Engineer: The target is a copper amine oxidase-like N-terminal domain-containing protein from Lactobacillaceae, possibly just one domain, and the binder is a nanobody.

Target sequence: MDFKNFKPYTLTSGPSTMTVSKSGVSFSQKSVIKLHKTRYARLLIDYKDKMVAVQEAEKDDENAAPFYNPKRKIITARWNYVDLVNSLANLMDWDTKKYTYRMDGKYIAEKKALVFDLKEHKILNK

Starting nanobody: DVQLVESGGGLVQPGGSLRLSCAASGDIFFFSRIGWYRQAPGKQRELVATIAILGKTNYADSVKGRFTISRDNAKNTVYLQMNSLRPEDTAVYYCNARTATLFGPPEDYWGQGTLVTVSS

Modelled complex:
Amino acid sequence: MDFKNFKPYTLTSGPSTMTVSKSGVSFSQKSVIKLHKTRYARLLIDYKDKMVAVQEAEKDDENAAPFYNPKRKIITARWNYVDLVNSLANLMDWDTKKYTYRMDGKYIAEKKALVFDLKEHKILNK
Amino acid sequence: DVQLVESGGGLVQPGGSLRLSCAASGDIFFFSRIGWYRQAPGKQRELVATIAILGKTNYADSVKGRFTISRDNAKNTVYLQMNSLRPEDTAVYYCNARTATLFGPPEDYWGQGTLVTVSS
Repeated sequence: MDFKNFKPYTLTSGPSTMTVSKSGVSFSQKSVIKLHKTRYARLLIDYKDKMVAVQEAEKDDENAAPFYNPKRKIITARWNYVDLVNSLANLMDWDTKKYTYRMDGKYIAEKKALVFDLKEHKILNK
Repeated sequence: DVQLVESGGGLVQPGGSLRLSCAASGDIFFFSRIGWYRQAPGKQRELVATIAILGKTNYADSVKGRFTISRDNAKNTVYLQMNSLRPEDTAVYYCNARTATLFGPPEDYWGQGTLVTVSS
């Protein structure tokens, strides 16, 4: 069997992305699937190295926030926290009023987390 | 570097109210869980309340319903509103900032503390 189409790091199935816009932070379908459709996720921000991690969590974990909602028909996740967007924009000197910023993530199974390097972003026009 | 400055402590009668403030410097305010701890004479420091980066709050059972933690991002300040104060709330109150990391131990930062005395 040739499973070149099944390699876990091929881009043919779409990238695991985090996207920051003026209205919030959104995660692609592949990001949610990589995080095993976790109902809750912990946000970790390394402001010195400008890295973000989204880690699988439980409801009662201290820094957990709702992530995937199985009652909805779509497999995406979105955090509509304006203060988070503004904080990331200040950290990165981003203009989220004009641009949308997209990062590809890498999953680290040992930590059950997707990691996004904010310094390696693509700028998307609105 | 990170500095946490508490204020608002003082002497208050039982049943009274105080609001503590924790002003944070630098980028740490937006990227840390912020919490209040207290230490009474002869006792270990204990958790009072926390507020996470995304706003989730947690309270010790002994203060639930009486204390409220909140965040004012415009002022880089976290507040602890303490209502219905009791003598057993007498302690030095400390602000804490905790930065969780994916690869390593969390980093903790502490303020100098502010004294709250509840006495008639």

Where is the site?

Analyst: It spans target strands around L43 and I108, helical residues including L84 and K111, and loops carrying Y47, E62 and Y81. Numbering is sequential along each chain, without an antibody scheme. All structures and outcomes here are computed predictions, not measurements.

Engineer: The binder's CDR3 residue F103 rests against target I108 and K111. Does F to P at position 103 hurt binding?

Analyst: Yes, predicted binding falls sharply, and the mutant has no reliable placement. Proline probably cannot replace the ring's nonpolar surface, and it also constrains the loop.

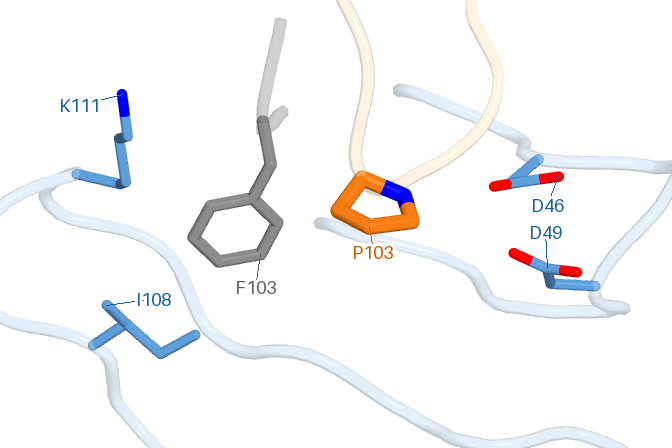
F to P at position 103, overlaid on the earlier pose near I108 and K111, with the old side chain gray, the new one orange and target residues blue. Only one of the repeated predictions is pictured each time, with dashes for its possible hydrogen bonds; the text counts only contacts that most of the models share.

Engineer: Take L to V at position 54, N to S at 58 and L to Q at 102. In CDR2, L54 contacts target L43, W79, Y81 and L84, while N58 grazes E62. L102 meets target L44, A53, K111 and A113, with a backbone hydrogen bond to K111. Weaker or stronger?

Analyst: Much weaker, most likely, with no trustworthy pose. Shrinking one buried leucine and making another polar could each cost hydrophobic contact, but the effects cannot be separated.

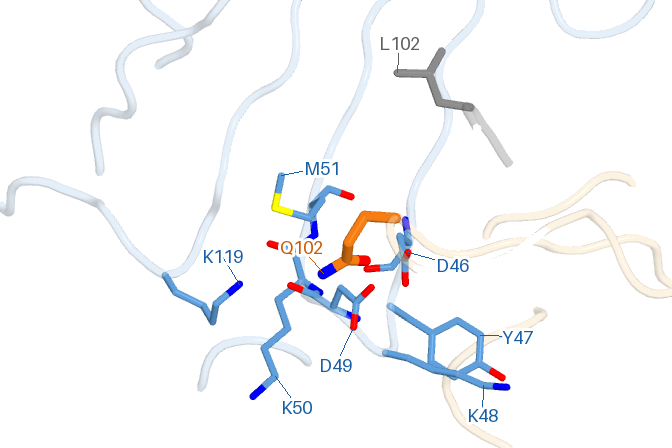
L to Q at position 102, overlaid on the earlier pose near target D46, Y47 and K48.

Engineer: Does L to K at position 54 alone, in that same pocket, improve binding?

Analyst: No, it is predicted to bind far worse, and its placement is uncertain. Burying a charge among leucines and aromatic rings is probably too costly.

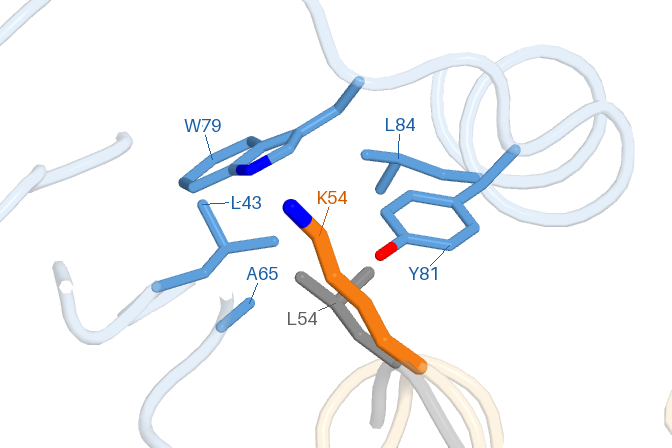
L to K at position 54, overlaid on the earlier pose beside target L43, W79 and Y81.

Engineer: T99 in CDR3 has no consistent target contact. With T to L at position 99, is binding less or more avid?

Analyst: About equal in the prediction, so the starting design stays the current lead. Leucine reaches target Y47, but binder L54 and L102 lose some contacts, perhaps cancelling the gain.

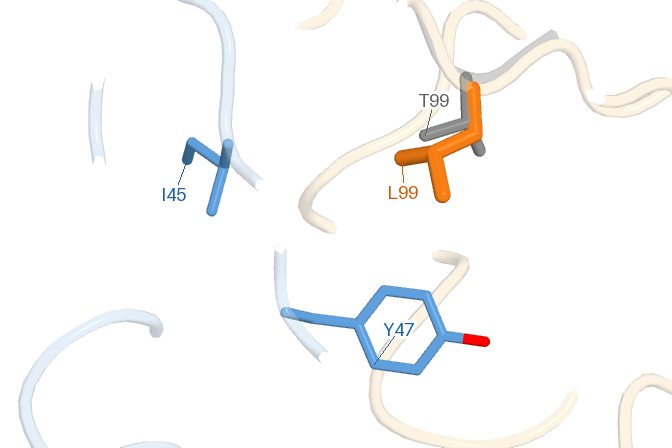
T to L at position 99, with target I45 and Y47.

Engineer: S32 in CDR1 also lacks a regular partner. Does S to N at position 32 hurt?

Analyst: No, it is predicted to help, and this becomes the current lead. The longer amide hydrogen-bonds to the target's L43 backbone and touches N63, plausibly anchoring the loop. Binder F29 gains contact with the D83 to S87 helix, while D27 and F31 let go of Y47.

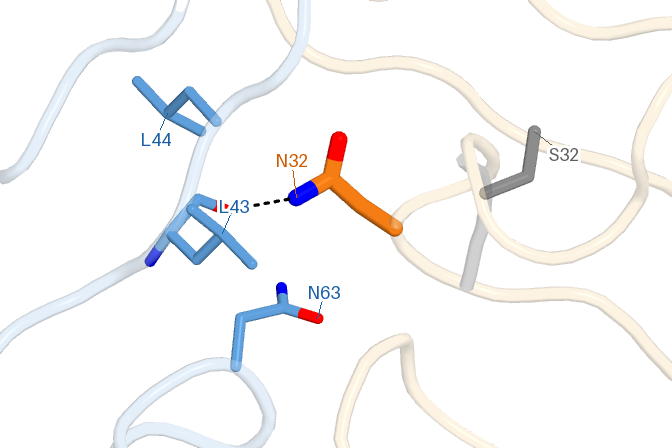
S to N at position 32, with target L43, L44 and N63.

Engineer: L54 now touches target L43, A65 and Y81. Would L to F at position 54 bind weaker or stronger?

Analyst: Stronger, by the prediction, so it joins N32 in the current lead. The ring keeps those partners and adds N63, A64 and W79, apparently filling the pocket more completely.

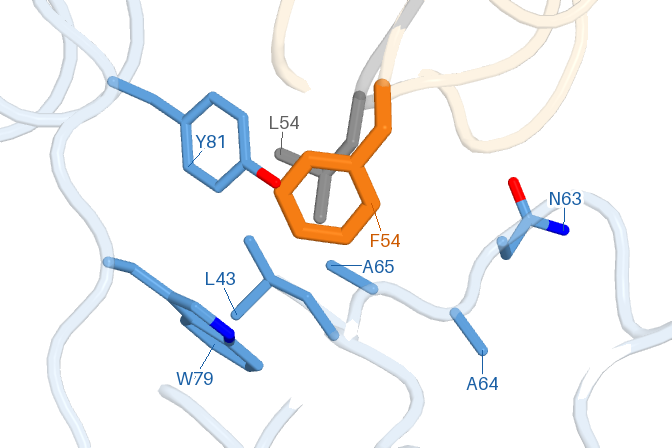
L to F at position 54, with target L43, A65, W79 and Y81.

Engineer: Consider F to V at position 54, K to E at 56 and L to F at 102. F54 fills its pocket, K56 touches target E62 and hydrogen-bonds to the D61 and A64 backbone, and L102 sits by L44 and K111. Any better?

Analyst: No, modelled binding is far worse, with no dependable pose. An underfilled pocket, an acid beside target E62 or crowding at 102 could each contribute.

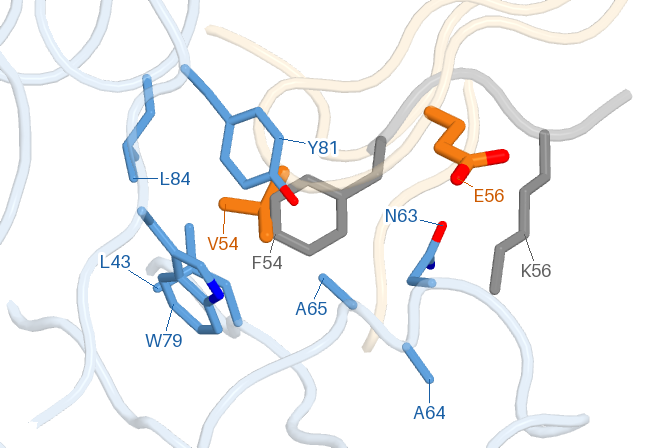
F to V at position 54 and K to E at 56, with target L43, N63, W79 and Y81.

Engineer: F30 in CDR1 lies against target I45, Y47, S87 and L91. Is F to I at position 30 less or more avid?

Analyst: Equally avid, as modelled, and it is not kept. Isoleucine retains I45 and Y47, and a new hydrogen bond from binder Y109 to Y47 may offset the lost helix contacts.

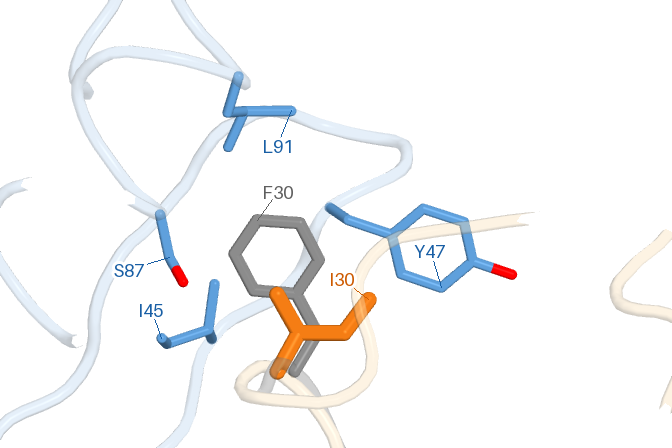
F to I at position 30, with target I45, Y47, S87 and L91.

Engineer: N32 bonds to the target's L43 backbone, I53 touches L43 and N63, and F54 occupies its pocket. Do N to Q at position 32, I to V at 53 and F to I at 54 hurt?

Analyst: Yes, predicted binding drops steeply. Q32 touches L44 and N63 but misses the hydrogen bond, V53 loses its partners, and I54 no longer reaches N63, A64 or W79. Any of these losses could matter.

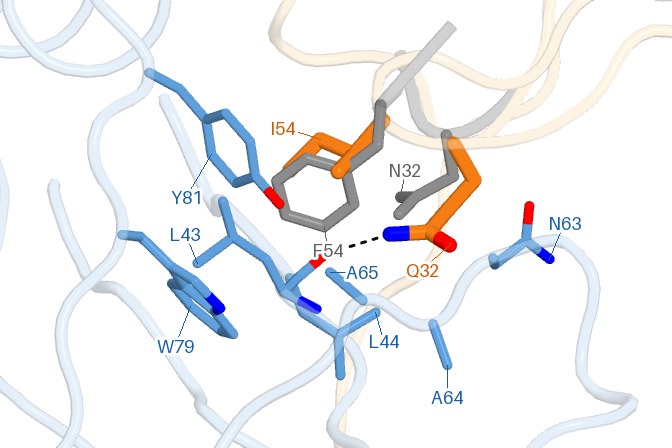
F to I at position 54 and N to Q at 32, with target L43, L44, N63 and W79.

Engineer: F103 still meets target I108 and K111. Would F to Q at position 103 be weaker or stronger?

Analyst: Weaker, most likely. Glutamine finds no lasting contact, and binder L102 loses A113. A polar amide seems a poor match for isoleucine and the lysine's hydrocarbon stem.

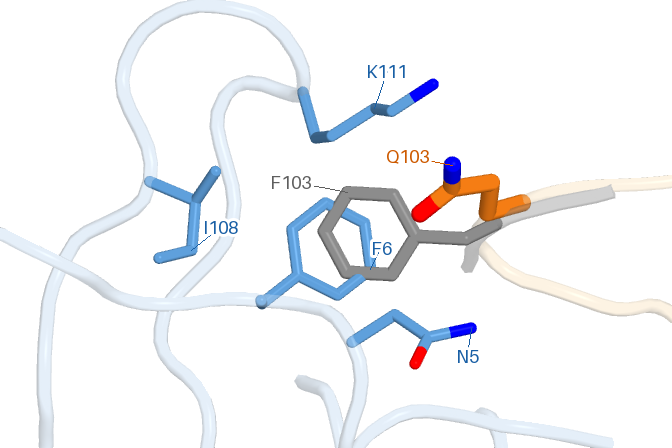
F to Q at position 103, with target I108 and K111.

Engineer: R33 in CDR1 forms a salt bridge with target E62. Does R to G at position 33 improve binding?

Analyst: No, it is expected to bind worse. The bridge disappears, and new hydrogen bonds from binder N32, I53 and N58 to target N63 or E62 apparently cannot compensate.

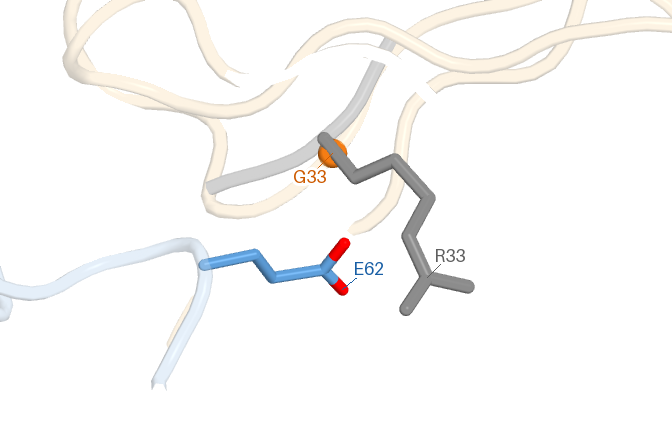
R to G at position 33, with target E62.

Engineer: Take F to L at position 29, T to L at 99 and A to E at 100. F29 contacts target I45, D83, L84 and S87, while T99 skims Y47 and A100 skims L44. Less or more avid?

Analyst: More avid in the prediction, and all three enter the current lead. L29 keeps the helix contacts, L99 settles against Y47, and E100 only brushes L44 and N63. Binder R71 and the I53 backbone gain hydrogen bonds to target Y81, which may explain the benefit. No single mutation earns the credit, and L99 alone was neutral earlier.

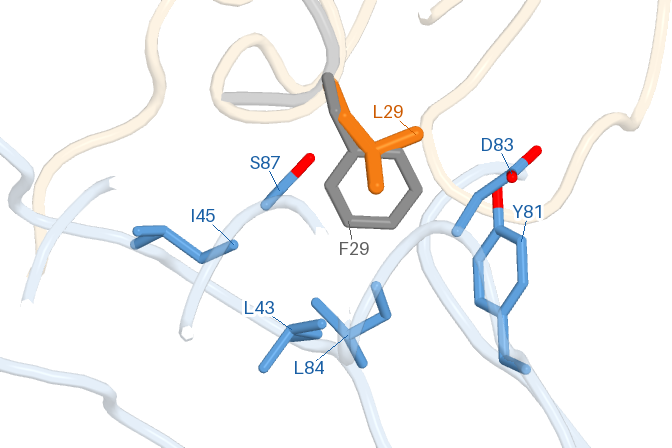
F to L at position 29, with target D83, L84 and S87.

Engineer: Does F to N at position 103, giving up the ring against target I108 and K111, hurt?

Analyst: Yes, severely in the prediction, and no convincing pose emerges. Like glutamine, asparagine probably lacks the nonpolar bulk this patch needs.

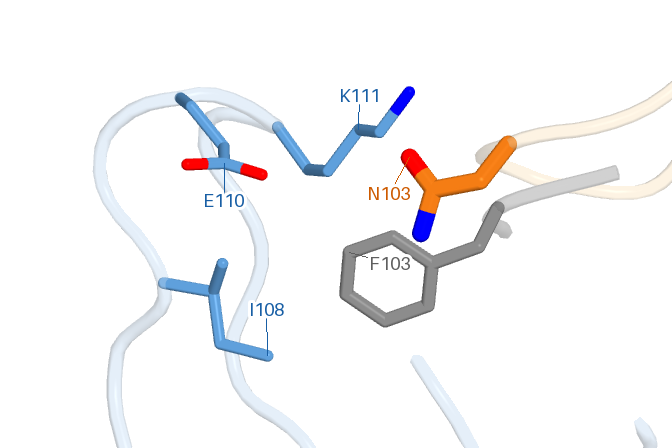
F to N at position 103, overlaid on the earlier pose near target I108, E110 and K111.

Engineer: L29 leans on target D83, L84 and S87. Would L to I at position 29 be weaker or stronger?

Analyst: Probably neither, so leucine stays. Isoleucine trades S87 for Y81, suggesting that either hydrophobic shape fits.

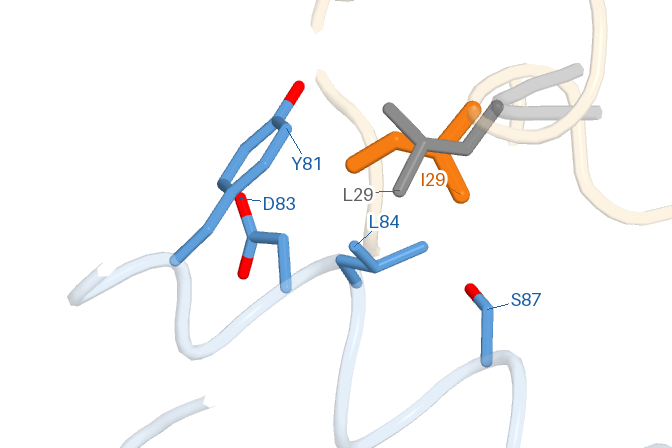
L to I at position 29, with target Y81, D83, L84 and S87.

Engineer: Consider F to Y at position 30, F to I at 31 and F to L at 54. F30 spans target I45, Y47, S87 and L91, F31 touches Y47, and F54 fills its pocket. Any better?

Analyst: No, predicted binding is far worse. Y30 loses I45 and S87, I31 disengages, and L54 loses N63 and A64. Leucine already trailed phenylalanine at 54, but the CDR1 mutations may add to the damage.

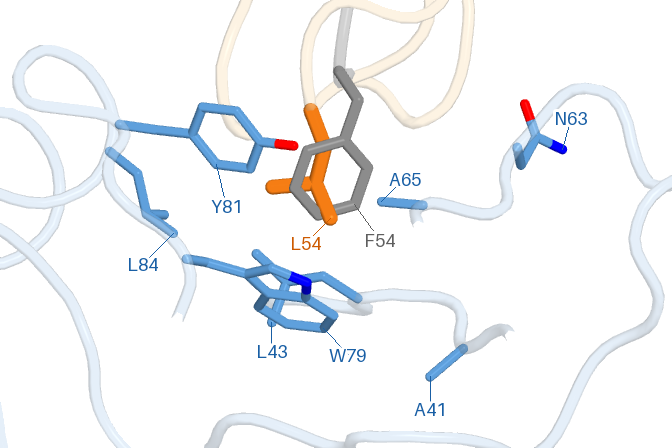
F to L at position 54, with target L43, A65, W79 and Y81.

Engineer: T101 in CDR3 only grazes target L44. Is T to D at position 101 less or more avid?

Analyst: Far less avid, as computed. Aspartate brushes N80 instead, binder L102 loses L44, and binder E107 loses its salt bridge to K48. The charge may displace the loop, though its own faint contact explains little.

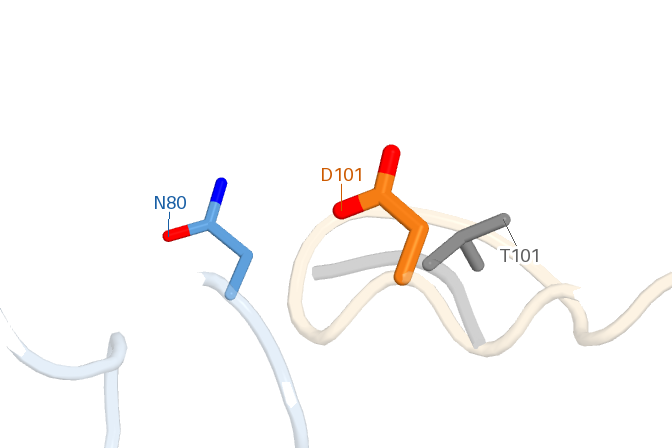
T to D at position 101 near target N80, with the old binder overlaid on the new pose.

Engineer: I53 contacts target L43, I45 and N63, and its backbone bonds to Y81. Does I to L at position 53 hurt?

Analyst: No, predicted binding is essentially unchanged, and isoleucine stays. Leucine keeps L43 and the backbone bond, which may be enough despite the lost I45 and N63 contacts.

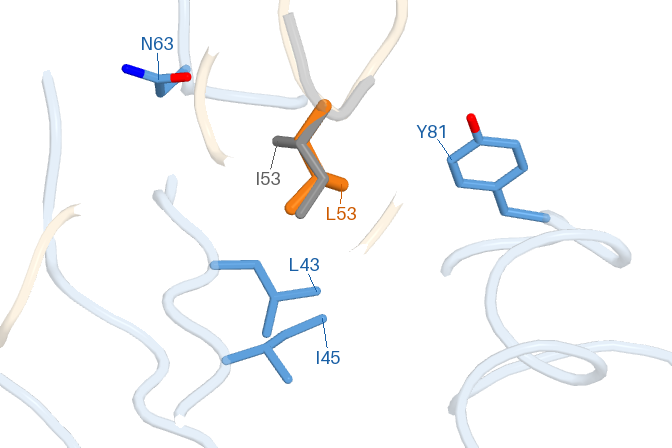
I to L at position 53, with target L43, I45, N63 and Y81.

Engineer: L99 rests on target Y47. Would L to Y at position 99 be weaker or stronger?

Analyst: Roughly equal in the model, so it is not adopted. Tyrosine keeps that contact and hydrogen-bonds to D46 and the Y47 backbone. Binder N32 loses its bond to L43, however, possibly erasing the gain.

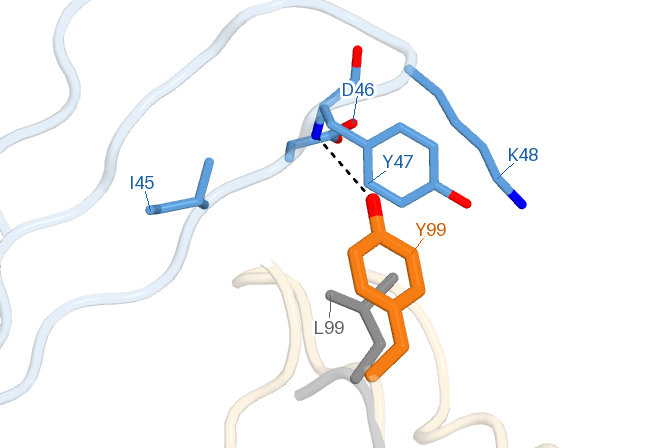
L to Y at position 99, with target D46, Y47 and K48.

Engineer: Which design is best overall?

Analyst: The current lead, carrying F to L at position 29, S to N at 32, L to F at 54, T to L at 99 and A to E at 100. It is predicted to bind far better than the start, with a confidently modelled interface.

Final nanobody: DVQLVESGGGLVQPGGSLRLSCAASGDILFFNRIGWYRQAPGKQRELVATIAIFGKTNYADSVKGRFTISRDNAKNTVYLQMNSLRPEDTAVYYCNARLETLFGPPEDYWGQGTLVTVSS

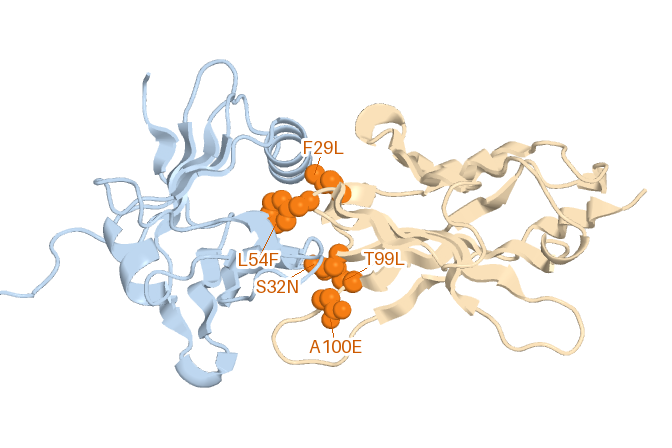
The final complex, with the target pale blue, the binder pale orange and side chains that differ from the start as orange spheres.

Engineer: What does this target want from a binder?

Analyst: The predictions favor phenylalanine at binder position 54, among target L43, W79 and Y81, and at 103, against I108 and K111. They also favor asparagine at 32 for the L43 backbone and arginine at 33 for E62. L102 supplies nonpolar contact, though it is never changed alone. Positions 29, 30 and 53 accept similar hydrophobic residues, and 99 takes threonine, leucine or tyrosine.

They argue against lysine or smaller side chains at 54, proline or polar amides at 103, glycine at 33 and aspartate at 101. New contacts bring little predicted benefit when established ones are lost in exchange.